# Designing a nanobody against nicotinamide-nucleotide adenylyltransferase

The target is nicotinamide-nucleotide adenylyltransferase: MKGLYWGRFNPPHKGHIKLVKKILSEINSLIIAVGSARHKNTKRDPFDGKERAKMLKAYLKEEGFDMKKIKIVPVPNGKSMYSSVKNVFRLCPKFDVMYADKETIIKLVNKKVEIRKIKRTGKISSTKIRDAIAKDNKWENLTGKSTAKIIRKLNGIERIKESYGK

The starting nanobody, numbered sequentially along its chain: QVQLQESGGGLVQAGGSLRLSCAASGSDFFILIMGWYRQAPGKQRELVAAIKWNDRTKYANSVKGRFTISRDNAANTVYLQMNSLKPEDTAVYYCNVYALIPSNKSEDYWGQGTQVTVSS

The two are predicted to dock like this:
Amino acid sequence: MKGLYWGRFNPPHKGHIKLVKKILSEINSLIIAVGSARHKNTKRDPFDGKERAKMLKAYLKEEGFDMKKIKIVPVPNGKSMYSSVKNVFRLCPKFDVMYADKETIIKLVNKKVEIRKIKRTGKISSTKIRDAIAKDNKWENLTGKSTAKIIRKLNGIERIKESYGK
Amino acid sequence: QVQLQESGGGLVQAGGSLRLSCAASGSDFFILIMGWYRQAPGKQRELVAAIKWNDRTKYANSVKGRFTISRDNAANTVYLQMNSLKPEDTAVYYCNVYALIPSNKSEDYWGQGTQVTVSS
């Protein structure tokens, strides 16, 4: 059974890793669709999909995941939810089950597409990481060492502050 | 939005074969599931076979091993190869398509049906 987990991962964080571990306890392999792949240098999307996919790949390796079971696919948004969902089905390898937490996605396809709702636990979010970076608060403990290293290598602290108007 | 054109029905002797086709056309849409249902006189419509976006298939027990569903994604076309036909397979066969459409919905679309008659 192959699953698909659709998210933005901007940046990846410990909550994402916990969910990937739980998903791979239920299925054989996982496609991670990195959404909004062409957006970058904005408050919501400081890094593009390629940059985020690199962070996520390195973070999953750091955490000891079997990378043969994981495929990471940047997926650009369309102009509508319809076109964005169509892009997931068109651009990703075939999958059996979708892991989603957004009700709009669930309502669009849940009638005949197997969806397993994901439940986020804890209080870590990519928004909290971005906010912490912008305010010079501590943030590295919310993510992996490899993600933090890549953010610094990309001049990510300054890119995020600039998108906040600082 | 989506129009379905069925073909391939007709009269055949028991033990014979038929191949049904259904082509989907229209404006912008994306097919998730294509399939075939049938309805015999005095009976309820039943699933015969379906094929999903991931190429997984489902068959009614009564047709397993005799019928094969397949699709051509470039042509938005689904096929039903029906072998070793029995008089009990006599029915109107309906194409069904489940598709995403631009109004942020997913909908079922149905063909008008094609008659399959299997003589003894």
């Amino acid at each position: 059974m192959k699953g698909l987990y659709w998210g933005r991962f901007n940046p990846p964080h410990k909550g994402h890793i916990k969910l990937v571990k739980k998903i791979l306890s239920e299925i054989n392999s996982l496609i991670i669709a990195v959404g909004s792949a062409r957006h970058k240098n904005t408050k919501r999307d400081p890094f593009d999909g390629k940059e985020r996919a690199k962070m996520l790949k390195a973070y999953l390796k750091e955490e000891g995941f079997d990378m043969k079971k994981i495929k990471i696919v940047p997926v650009p948004n369309g102009k509508s939810m319809y076109s964005s969902v169509k892009n997931v089905f068109r651009l990703c390898p075939k999958f059996d089950v979708m892991y989603a937490d957004k009700e709009t996605i669930i309502k669009l396809v849940n009638k005949k597409v197997e969806i397993r709702k994901i439940k986020r636990t804890g209080k870590i979010s990519s928004t909290k990481i971005r906010d912490a970076i912008a305010k010079d608060n501590k943030w590295e403990n919310l993510t992996g060492k490899s993600t933090a290293k890549i953010i610094r290598k990309l001049n990510g602290i300054e890119r995020i502050k600039e998108s906040y108007g600082k | 939005q989506v129009q379905l054109q069925e073909s391939g029905g007709g009269l055949v002797q028991a033990g014979g074969s038929l191949r049904l086709s259904c082509a989907a056309s229209g404006s912008d849409f994306f097919i998730l599931i294509m399939g075939w249902y049938r309805q015999a006189p005095g009976k309820q419509r039943e699933l015969v076979a379906a094929i999903k976006w991931n190429d997984r298939t489902k068959y009614a027990n009564s047709v397993k091993g005799r019928f094969t569903i397949s699709r051509d994604n470039a042509a938005n076309t689904v096929y039903l190869q029906m072998n070793s036909l029995k008089p009990e397979d006599t029915a109107v066969y309906y194409c069904n398509v489940y598709a995403l459409i631009p109004s942020n919905k997913s909908e079922d679309y149905w063909g008008q049906g094609t008659q399959v008659t299997v003589s003894s």

Every structure and change in binding described here is computed, not measured.

## CDR3 and the target's helices

With L100M in place, the binder is predicted to bind better, and this candidate becomes the baseline. Binder Leu100 rests against target Tyr82 and Leu108. Methionine keeps both and also reaches target Val85 and Phe89, so its longer, flexible chain probably suits this hydrophobic patch. Nearby, binder Tyr98 trades contact with target Lys111 for a hydrogen bond to target Asn110, while polar links to target Asp96 and Lys112 are lost.

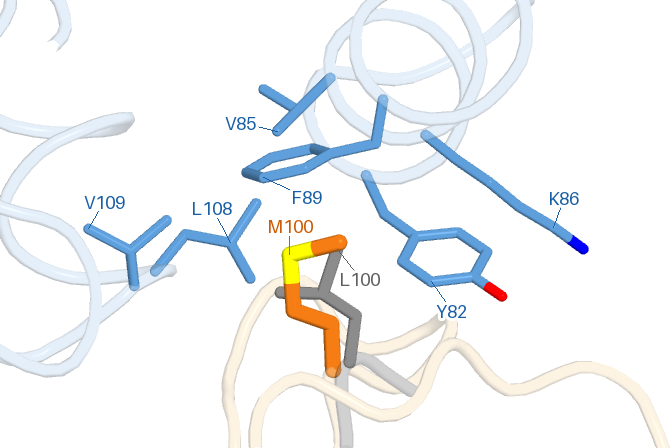
L100M, with the old side chain gray, the new one orange and target residues including Tyr82, Val85, Phe89 and Leu108 blue. In every panel, a dashed line is a polar contact in that particular model; the description keeps to bonds found in a majority of the models.

With I101L/K105R, the modelled grip is about the same, so the baseline stays. Both swaps preserve side-chain character at the fringe of the interface: before and after, binder position 101 only grazes target Tyr82, and position 105 target Leu108.

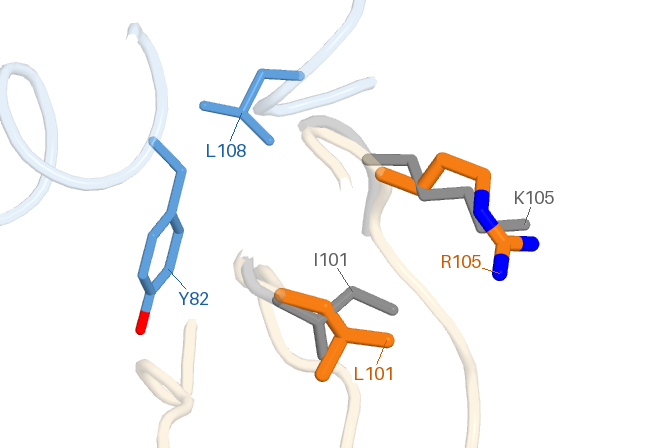
I101L/K105R beside target Tyr82 and Leu108.

## CDR1 and target Phe89

The bottom line on F30L/L32Y is much poorer predicted binding, and the pair is dropped. Binder Leu30 keeps the phenylalanine's contact with target Phe89 but loses Lys86. Binder Tyr32 also stays on Phe89, exchanging target Lys112 for Val109 and Val113, while binder Met100 loses Phe89. The larger ring may crowd this patch, though either mutation could be responsible.

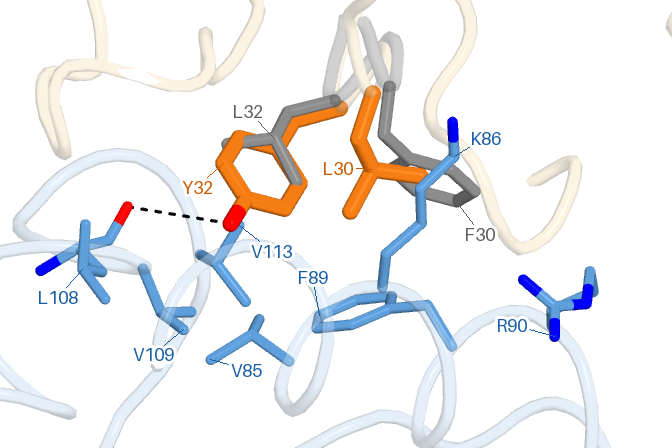
F30L/L32Y among target Lys86, Phe89, Val109 and Val113.

## Around target Tyr82 and Lys112

The predicted interaction between the target and the P102A variant suffers, so proline stays. Alanine still touches target Tyr82, as proline does, but binder Tyr98 loses its hydrogen bond to target Asn110. Proline's rigid ring may help hold CDR3 in shape.

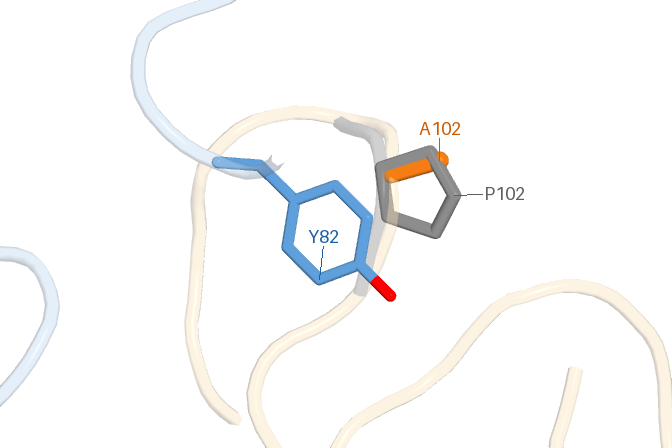
P102A next to target Tyr82.

With I33Y/I101L/N104M in place, the binder is expected to bind better, and all three mutations join the baseline. Binder Asn104 hydrogen-bonds to the backbone of target Tyr82, whereas Met104 nestles among target Met81, Tyr82, Thr104 and Leu108. Binder position 33 stays against target Lys112, and 101 remains peripheral.

Elsewhere, binder Lys52 gains a hydrogen bond to the backbone of target Lys112, binder Ser106 settles against target Leu108, and binder Tyr98 switches back from target Asn110 to Lys111. Methionine's nonpolar packing is an appealing explanation, but its contribution is not isolated.

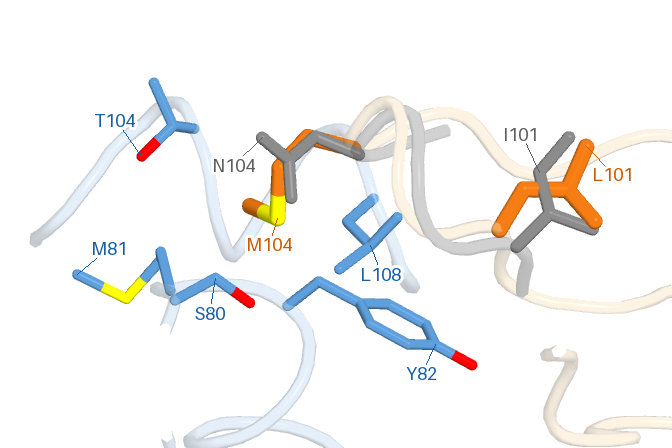
N104M and I101L with target Met81, Tyr82, Thr104 and Leu108.

With M34A/K52Y, the modelled grip improves, making this the new baseline. Binder Tyr52 replaces lysine's backbone hydrogen bond to target Lys112 with packing against that residue. An aromatic ring can lie along a lysine's hydrocarbon stem, and removing a nearby positive charge may help too. Neither side chain at binder position 34 makes lasting target contact, although an indirect effect is possible.

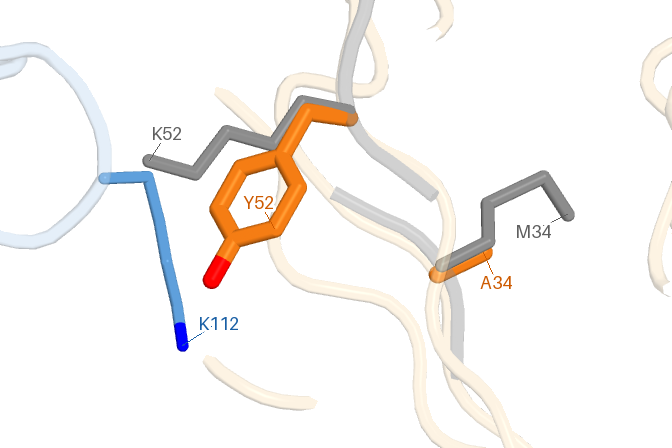
M34A/K52Y with target Lys112.

For F29L/D55P/S106R, the verdict is far poorer predicted binding, and the baseline holds. Binder position 29 loses its backbone hydrogen bond to target Tyr82, and position 55 its faint touch on target Lys94. Binder Arg106 merely skims target Leu108 and Asn110, giving up serine's packing and hydrogen bond to the Leu108 backbone. Binder Tyr52 and Tyr98 also lose target Lys112 and Lys111, respectively. Arginine may be too bulky here, but the blame could be shared.

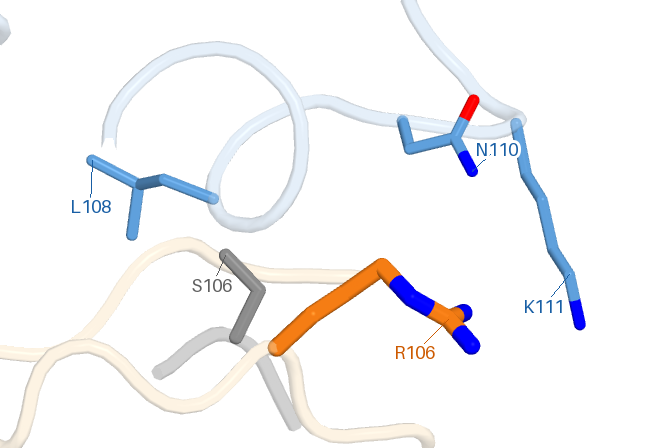
S106R near target Leu108, Asn110 and Lys111.

The computed interaction with the Y33R variant suffers badly, so tyrosine stays. Either side chain lies against target Lys112, and binder Leu32 and Met100 even gain contacts, so lost packing does not explain the result. Repulsion between arginine and the target lysine is a plausible cause.

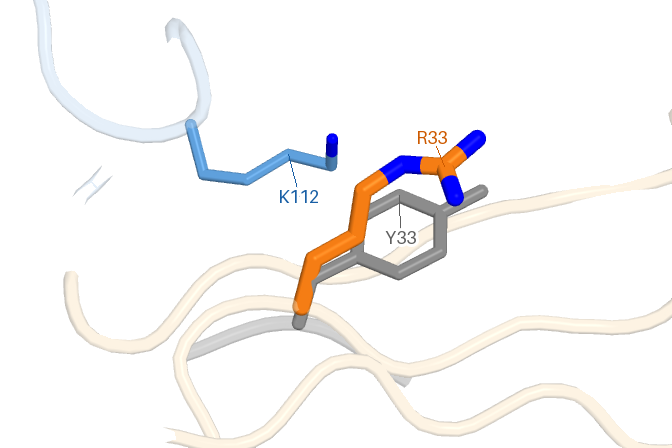
Y33R beside target Lys112.

## CDR1 and CDR3 along target Tyr82 to Arg90

With F30Y in place, the binder is predicted to bind about as well, and the baseline keeps phenylalanine. Both rings contact target Lys86, Phe89 and Arg90, suggesting that the hydroxyl adds little.

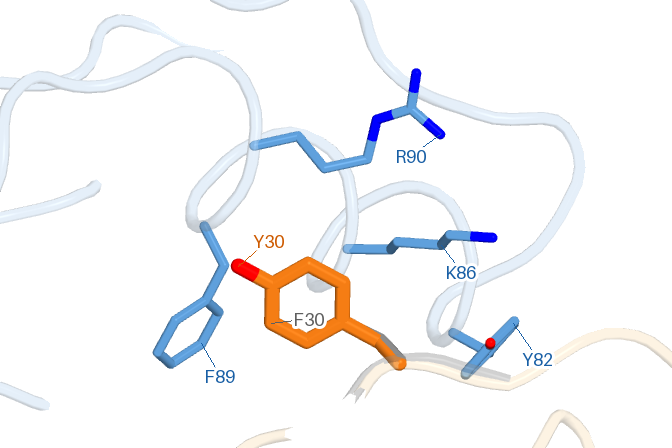
F30Y against target Lys86, Phe89 and Arg90.

With D28E/F29V/Y52F, the modelled grip weakens, and the candidate is set aside. Binder Glu28 retains the salt bridge to target Lys86 but loses aspartate's hydrogen bond and packing with target Tyr82. Binder Val29 loses the backbone hydrogen bond to that same tyrosine, binder Phe52 only brushes target Lys112, and binder Met104 slips off target Thr104. The looser hold on Tyr82 may matter, though the mutations' effects cannot be separated.

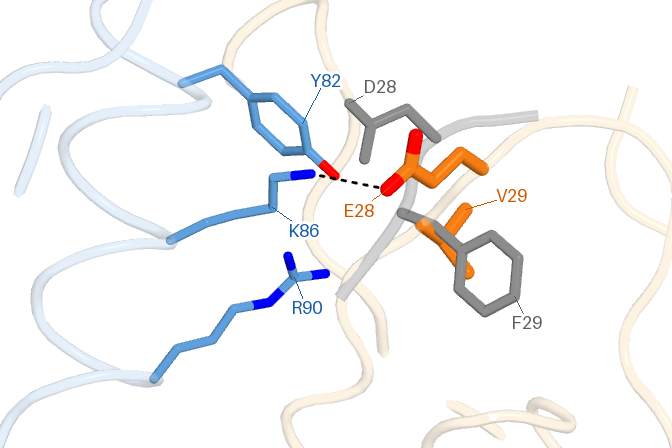
D28E and F29V with target Tyr82, Lys86 and Arg90.

The bottom line on L101I is essentially unchanged predicted binding, so Leu101 remains in the baseline. Both isomers hardly reach target Tyr82. This reversal suggests that the earlier I33Y/I101L/N104M gain comes from one or both of the other mutations.

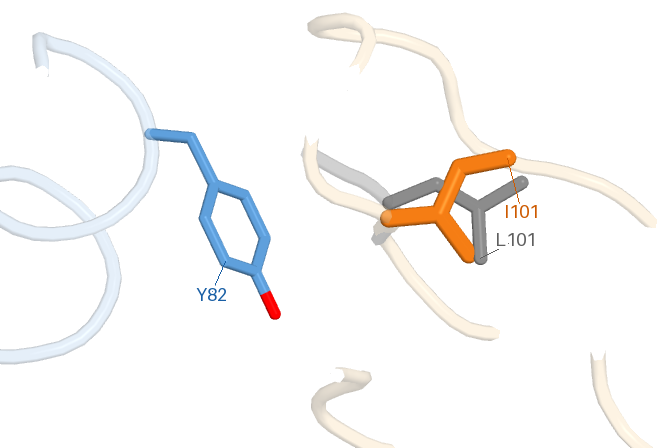
L101I near target Tyr82.

The predicted interaction with the L32Y variant suffers greatly, and leucine is kept. Tyrosine retains target Phe89 and Val109 and adds Val113, but other contacts give way: binder Phe30 with target Arg90, binder Tyr52 with target Lys112, and binder Met104 with target Thr104. Tested alone this time, the bigger side chain appears to push its neighbours out of position.

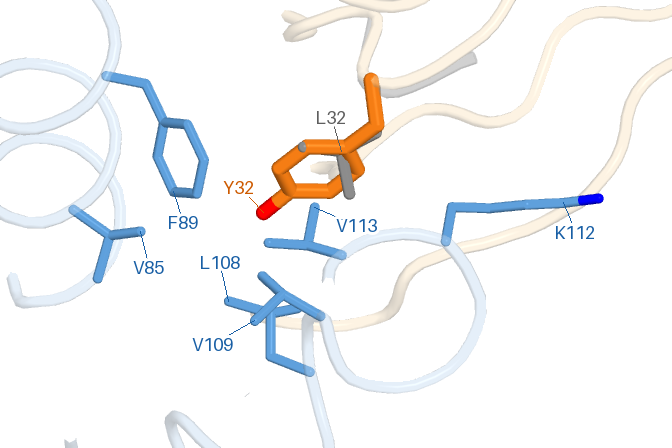
L32Y among target Phe89, Val109, Lys112 and Val113.

## The binder's aromatic side chains

With F29W/F30G/W53E in place, the binder is expected to bind far worse, and the candidate is discarded. Its position on the target cannot be modelled reliably, so the new contacts are unknown. In the baseline, binder Phe29 hydrogen-bonds through its backbone to target Tyr82, binder Phe30 covers target Lys86, Phe89 and Arg90, and binder Trp53 covers target Phe89, Phe95 and Val113. Stripping those rings from around Phe89 is a likely cost.

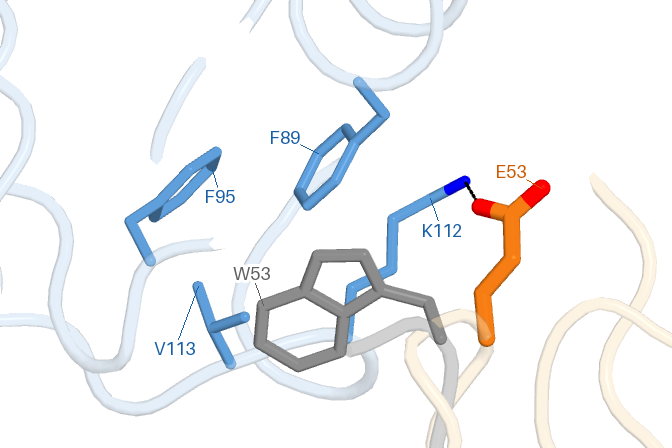
W53E with target Phe89, Phe95, Lys112 and Val113.

With F30L/Y33D, the modelled grip is much weaker, leaving the baseline unchanged. Binder Leu30 keeps target Lys86 and Phe89 but misses Arg90. Binder Asp33 scarcely reaches target Lys112, so an opposite charge seems no substitute for tyrosine's packing. Binder Leu32 also loses target Val109, and binder Asn54 exchanges target Lys94 and Phe95 for a hydrogen bond to Asp96. Neither mutation is tested alone.

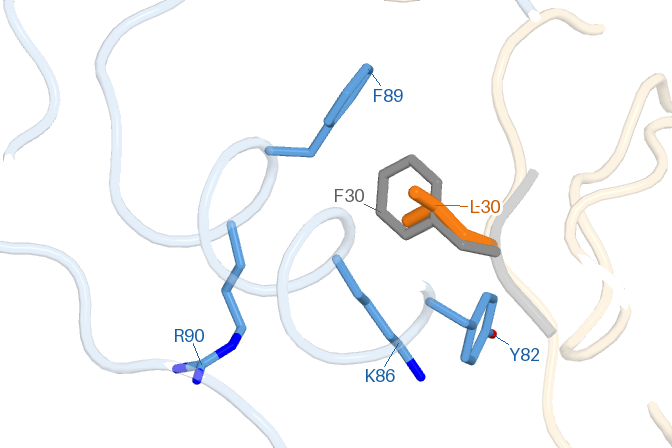
F30L beside target Lys86, Phe89 and Arg90.

The verdict on W53R/M104W is far poorer predicted binding, and neither mutation is kept. Binder Arg53 holds on to target Phe89 but loses Phe95 and Val113. Binder Trp104 retains target Met81 while losing Tyr82, Thr104 and Leu108. A charged chain probably covers the first patch poorly, and a rigid ring may not fit the second, though their shares are unknown.

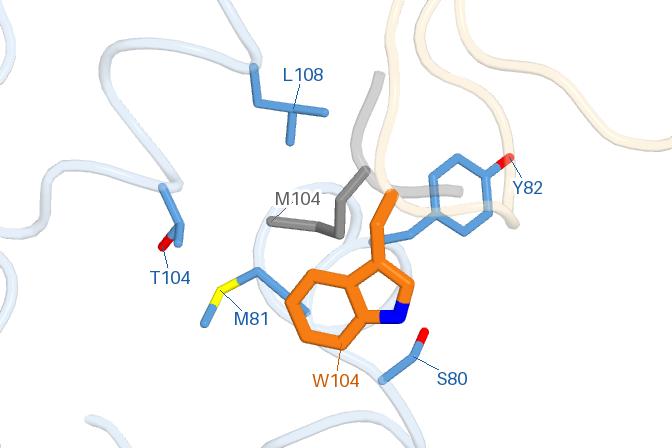
M104W with target Met81, Tyr82, Thr104 and Leu108.

## The whole interface

The best design carries I33Y/M34A/K52Y/L100M/I101L/N104M. Its interface is confidently modelled, and it is predicted to bind far better than the starting nanobody.

Its sequence is: QVQLQESGGGLVQAGGSLRLSCAASGSDFFILYAGWYRQAPGKQRELVAAIYWNDRTKYANSVKGRFTISRDNAANTVYLQMNSLKPEDTAVYYCNVYAMLPSMKSEDYWGQGTQVTVSS

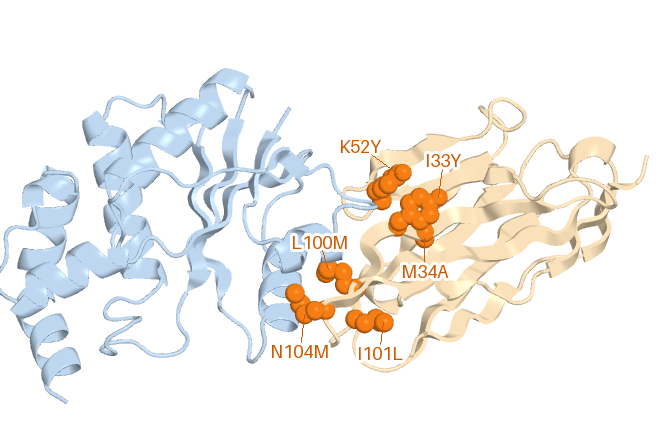
The final complex, with the target pale blue, the binder pale orange and side chains that differ from the start as orange spheres.

The predictions favor a binder that covers the target's hydrophobic surface around Tyr82, Phe89 and Leu108 with well-fitted side chains: flexible methionines at binder positions 100 and 104, phenylalanine or tyrosine at 30, tryptophan at 53 and a modestly sized leucine at 32. Against target Lys112, they favor tyrosines at binder positions 33 and 52. They also favor keeping binder Asp28, Phe29 and Pro102 around target Tyr82, and the small Ser106 at the backbone of target Leu108. Several of these preferences rest on mutations made together.

Binder positions 101 and 105 tolerate conservative swaps. The clearest things to avoid on the binder are tyrosine at 32, arginine at 33 and alanine in place of Pro102. The combined candidates also argue against charge at 53, smaller side chains at 30, and extra bulk at 104 or 106.